# Mutating a minibinder against a cyanobacterial Nif11 protein

The target is a Nif11 domain-containing protein from Cyanophyceae, or possibly one domain of it.

Target sequence: MSQKSVIDFYKTCSQNPHLIENLKQKNFPELILMTRMMGYDFTGEELAATVGAMEVYTITQKMGEAIDAYSSLWPKMWGKSRLEYIINELFNNLSNEELLQLFPEIN

The site is a mostly helical surface with neighboring loops, mixing nonpolar and charged side chains. The binder is a 65-residue, three-helix miniprotein.

Starting binder: PSDKEEVLMLIEQLKEDFRKYDAQRRALERLEEKVKEGLSPKNLRIALMLARRVMQYSNEAKAVQ

Modelled complex:
Amino acid sequence: MSQKSVIDFYKTCSQNPHLIENLKQKNFPELILMTRMMGYDFTGEELAATVGAMEVYTITQKMGEAIDAYSSLWPKMWGKSRLEYIINELFNNLSNEELLQLFPEIN
Amino acid sequence: PSDKEEVLMLIEQLKEDFRKYDAQRRALERLEEKVKEGLSPKNLRIALMLARRVMQYSNEAKAVQ
Repeated sequence: MSQKSVIDFYKTCSQNPHLIENLKQKNFPELILMTRMMGYDFTGEELAATVGAMEVYTITQKMGEAIDAYSSLWPKMWGKSRLEYIINELFNNLSNEELLQLFPEIN
Repeated sequence: PSDKEEVLMLIEQLKEDFRKYDAQRRALERLEEKVKEGLSPKNLRIALMLARRVMQYSNEAKAVQ
């Protein structure tokens, strides 16, 4: 059980757009079930904590000097599936250095 | 409650919900700091919507535990 397992799942999604398409309509319980069947061992709490950390970091760090200038992210949060948003607007926009800063245990 | 009061209340609850997750706690502390220092009304609204979204994640996680 680990946030590393969540990050590993997101790396796989980032590398496999067809996986995103297959999973994007799953609700939260369905996603947890499917990721367990795929061999990931993260809990719903670990998933929520990881997504939340990436989202809050992205908004506050990228908006550190000028939150008003970050208004372009706001439309990207709406009108997309949660998984598409997480991968395309949060995870893919974090460098490996930022990921290690946020989640040192994934090293 | 005002938007500021609501966002700070949500942040306190979220820090409790995710107390064992260092990355989330540190990110929430940073957001809390910005809210307490003062934000424009637009940026305060963004902070509130963010806190509500993270609370939704927390509630969904509790429902499947």

All structures and outcomes here are computed predictions, not laboratory measurements. Each design is made from, and compared with, the best so far, called the template.

## A23D and L50N

Binder A23, in helix 2, touches target F103, while L50, in helix 3, rests against target E55, V56 and I59. Is binding predicted to improve with A23D and L50N?

No, it is much worse, and no reliable pose emerges. Both mutations put polar groups against nonpolar surface, a likely cost, though their effects cannot be separated.

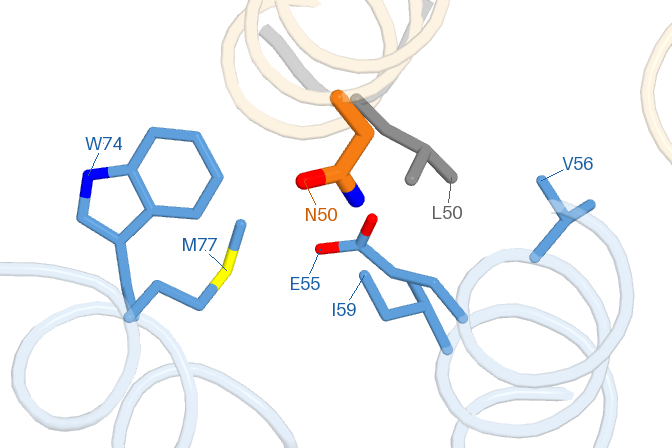
L50N on the template's pose near target E55, V56 and I59, with the old side chain gray, the new orange and target residues blue. These views use one predicted model apiece and draw its polar contacts as dashes; the text counts only contacts that most of the models share.

## L50I

Would exchanging that same leucine for isoleucine be a predicted gain or loss?

A loss. I50 keeps target E55 and I59 but loses V56. Leucine's shape seems to matter as well as its hydrophobicity.

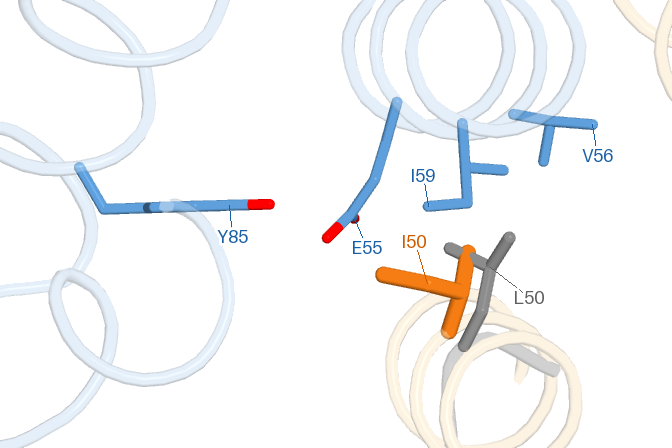
L50I beside target E55, V56, I59 and Y85.

## M49Y and E60K

In helix 3, binder M49 lies against target W74, and E60 touches target F28 and forms a salt bridge with R82. Do M49Y and E60K raise predicted affinity?

No, it falls steeply, and placement becomes uncertain. Lysine may repel R82, and tyrosine may fit poorly against W74. Either could be responsible.

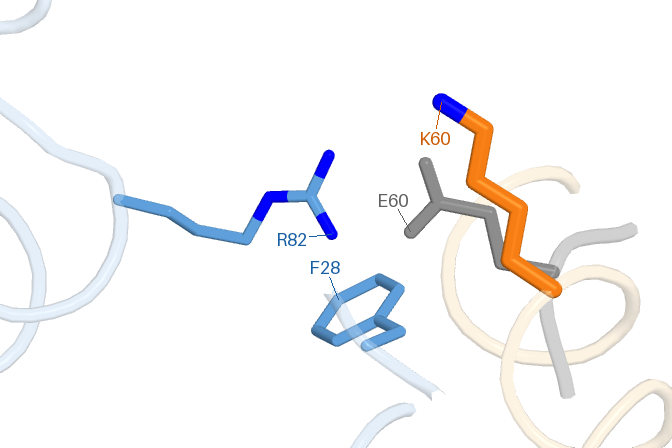
E60K beside target F28 and R82.

## E60D

Is binding predicted to improve if binder E60, the partner of target F28 and R82, shortens to aspartate?

No, it worsens. D60 retains both the F28 contact and the R82 salt bridge, so the contacts leave this decline unexplained.

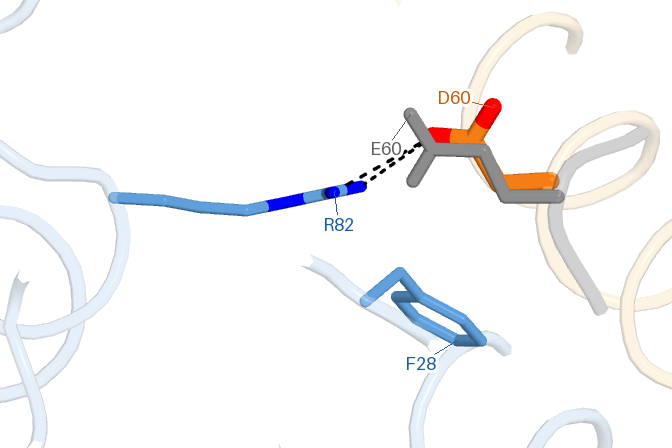
E60D beside target F28 and R82.

## R53D

Binder R53, in helix 3, lies along target E55 and M77 and pairs with E55's charge. Would R53D be a gain or a loss in modelled binding?

A large loss, with no dependable pose. Aspartate probably turns attraction to E55 into repulsion and lacks arginine's reach toward M77.

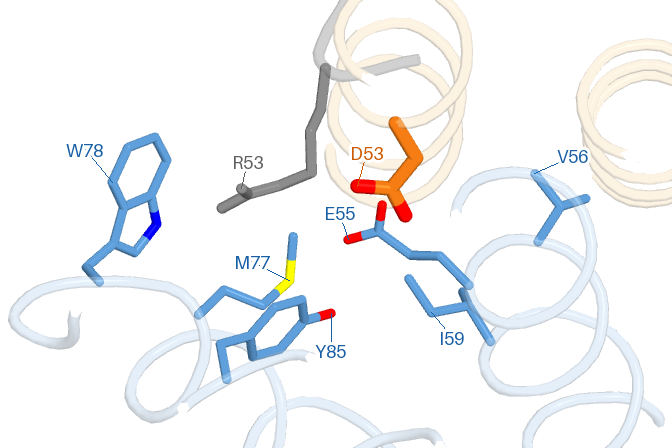
R53D on the template's pose, near target E55, M77 and W78.

## L31K and Q65L

Binder L31, in helix 2, covers target V56 and T60, while the terminal Q65 only grazes target E45. Do L31K and Q65L give better predicted affinity?

No, far poorer, and the complex cannot be modelled reliably. A charge against V56 is a plausible cause, but Q65L may contribute.

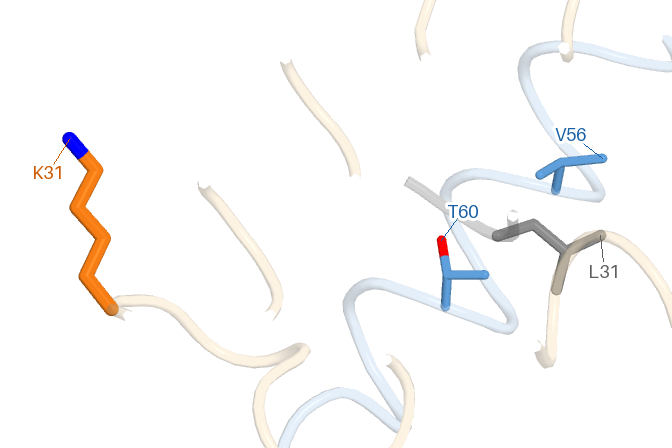
L31K on the template's pose, near target V56 and T60.

## R30F and E60L

Binder R30, in helix 2, brushes target Y57, T60 and Q61, and E60 pairs with target R82. Is the binder expected to bind better with R30F and E60L?

No, much worse. F30 meets target T60, which binder K34 leaves. L60 keeps F28 but loses the salt bridge, and binder R53 now sits near the like-charged R82. That uncompensated charge may hurt, though neither mutation is isolated here.

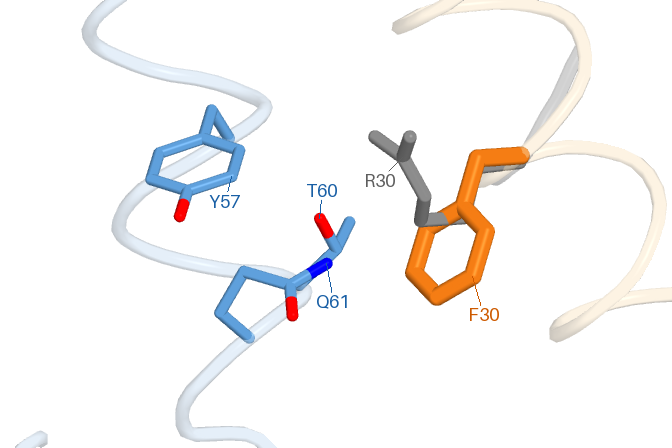
R30F beside target Y57, T60 and Q61.

## R30Y

Would tyrosine alone in place of binder R30, with its light contacts to target Y57, T60 and Q61, be a predicted gain or loss?

A large loss, leaving no trustworthy pose. Arginine may supply useful charge or flexibility that its faint contacts do not reveal.

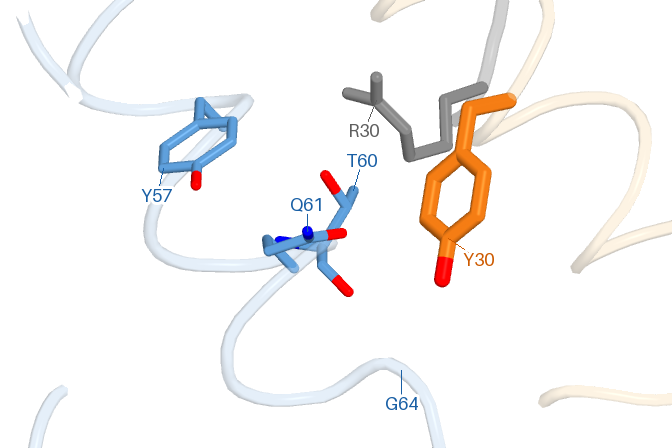
R30Y on the template's pose, near target Y57, T60 and Q61.

## L28V

Binder L28, in helix 2, hardly reaches target V56. Does L28V improve predicted affinity?

No, it drops sharply. V28 still skims V56. Binder Q24, A27 and L50 pick up target A49, A53 and W74 respectively, while binder F18 loses A48. These shifts do not explain the drop; valine may disturb the helix or the binder's own packing.

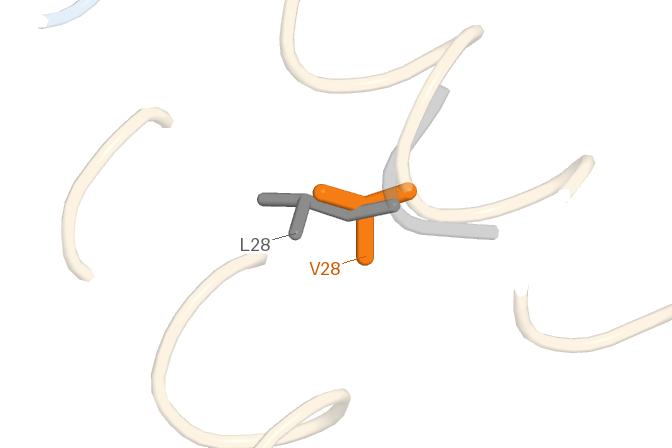
L28V, with no target residue close enough to draw.

## A23V and R30V

Binder A23 touches target F103, and R30 skirts target Y57, T60 and Q61. Is binding predicted to improve with valine at both?

No, it is far worse, and the pose is unresolved. Branched valines may strain helix 2, position 23 may lack room, or R30 may again be missed.

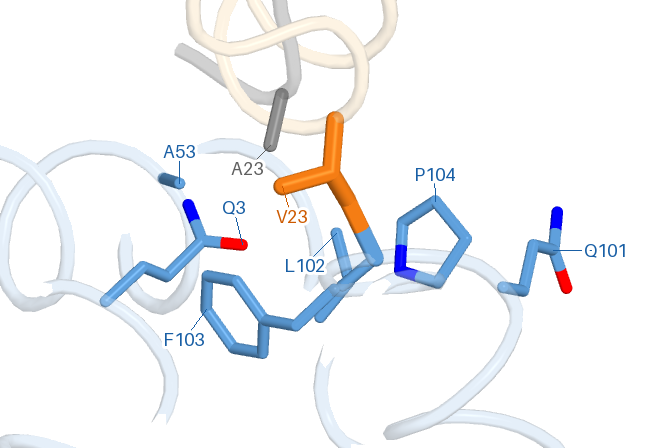
A23V near target A53, L102 and F103.

## Y21K

Binder Y21, in the loop before helix 2, contacts target Q3, E45, E46 and A49 and hydrogen-bonds to E45. Would Y21K be a gain or a loss in computed binding?

A large loss, without a credible pose. Despite the nearby glutamates, a positive charge apparently cannot replace the ring's broad packing and its hydroxyl.

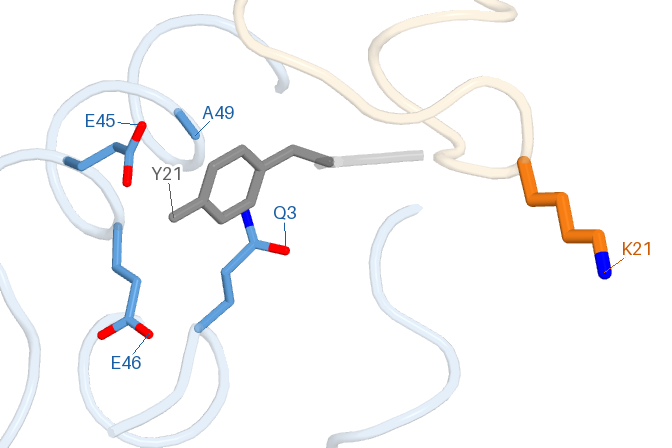
Y21K on the template's pose, near target Q3, E45, E46 and A49.

## V7A and L14A

Binder V7 and L14, in helix 1, have no steady contact with the target. Do V7A and L14A give better predicted affinity?

Yes, and this design becomes the template. Neither alanine touches the target steadily, so the benefit is presumably indirect, perhaps through helix stability or packing. Which mutation matters is unknown.

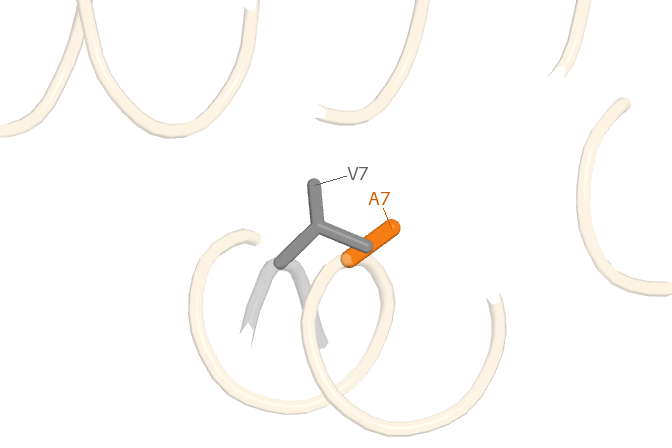
V7A, with no target residue close enough to draw.

## Q24I

Binder Q24, in helix 2, lies over target G52 and A53 and hydrogen-bonds to the A53 backbone. Is binding predicted to improve with Q24I?

Yes, and Q24I joins V7A and L14A in the template. I24 gives up the hydrogen bond but covers A49 along with G52 and A53. Elsewhere, binder L39 and N43 reach target I67. These small target residues offer a shallow nonpolar surface that likely suits isoleucine better than an amide.

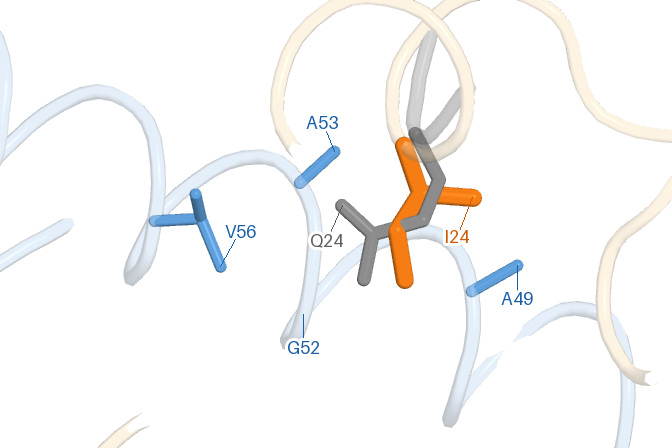
Q24I beside target A49, G52, A53 and V56.

## E60D with V7A, L14A and Q24I

Binder E60 still meets target F28 and R82. Would E60D be a predicted gain or loss on this template?

Neither one, so E60 stays. D60 preserves both contacts, and binder R53 gains packing against target E55. The cost of the shorter acid seems to depend on the surrounding design.

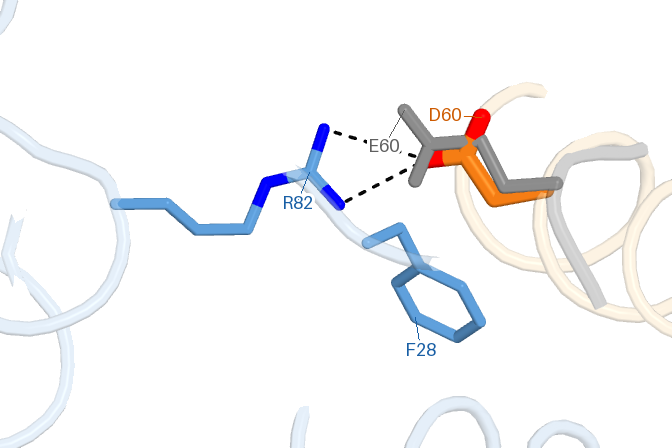
E60D next to target F28 and R82.

## V54N

Binder V54, in helix 3, makes only glancing contact with target V56. Does V54N raise predicted affinity?

No, it falls greatly. N54 contacts target A48 and V51 and hydrogen-bonds to R82 and the A48 backbone, but the pose shifts. Binder R26 gains target P104, and R30 gains target Y57 and Q101, while binder F18 leaves A48 and A49 and K20 loses its E45 salt bridge. The new bonds apparently fail to repay the displacement.

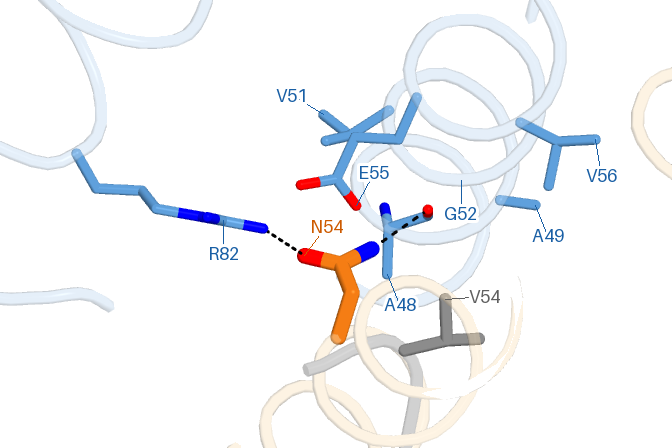
V54N near target A48, V51, V56 and R82.

## A61K

Binder A61, late in helix 3, sits against target E45. Is the binder expected to bind better with A61K?

No, much worse. K61 forms a salt bridge with target E105 instead. Binder K20 and Y21 lose their polar bonds to E45, and binder Y57 loses A48. The long side chain probably disrupts the arrangement around E45.

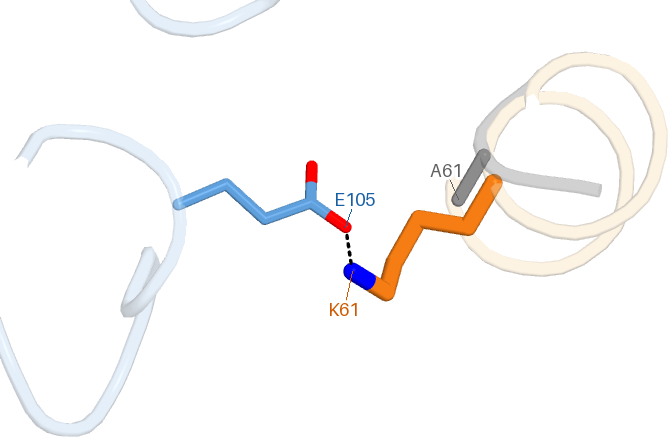
A61K near target E105, with the old binder laid onto the new pose.

## What this target wants

The best design carries V7A, L14A and Q24I. It is predicted to bind far better than the starting binder, with a confidently modelled interface.

Final binder: PSDKEEALMLIEQAKEDFRKYDAIRRALERLEEKVKEGLSPKNLRIALMLARRVMQYSNEAKAVQ

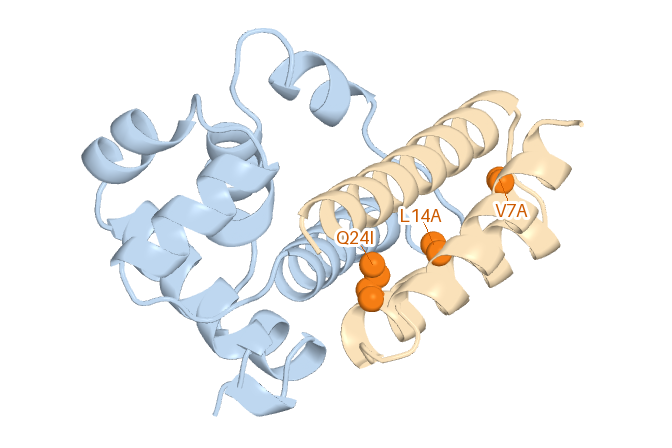
The final complex, with the target pale blue, the binder pale orange and the mutated side chains as orange spheres.

The predictions favor a nonpolar center: binder I24 over target A49, G52 and A53, and leucines at 31 and 50 against target V56. In the final model, binder F18, A27 and Y57 extend this surface, I46 and M49 meet target W74, V64 meets F28 and P29, and K34, L39 and N43 gather around I67.

Around that center, they favor matched polar partners: binder R53 with target E55, an acid at 60 with target R82 (glutamate being the safer choice), and K20 and the aromatic Y21 with target E45. Alanine suits binder position 61, and the paired alanines at 7 and 14 help without steady target contact.

The predictions disfavor reversing the charge at 53, lysine at 21 or 61, and isoleucine at 50. They also argue for keeping binder L28, R30 and V54 despite their faint contacts, and against trading established packing around target E45 and A48 for new polar bonds.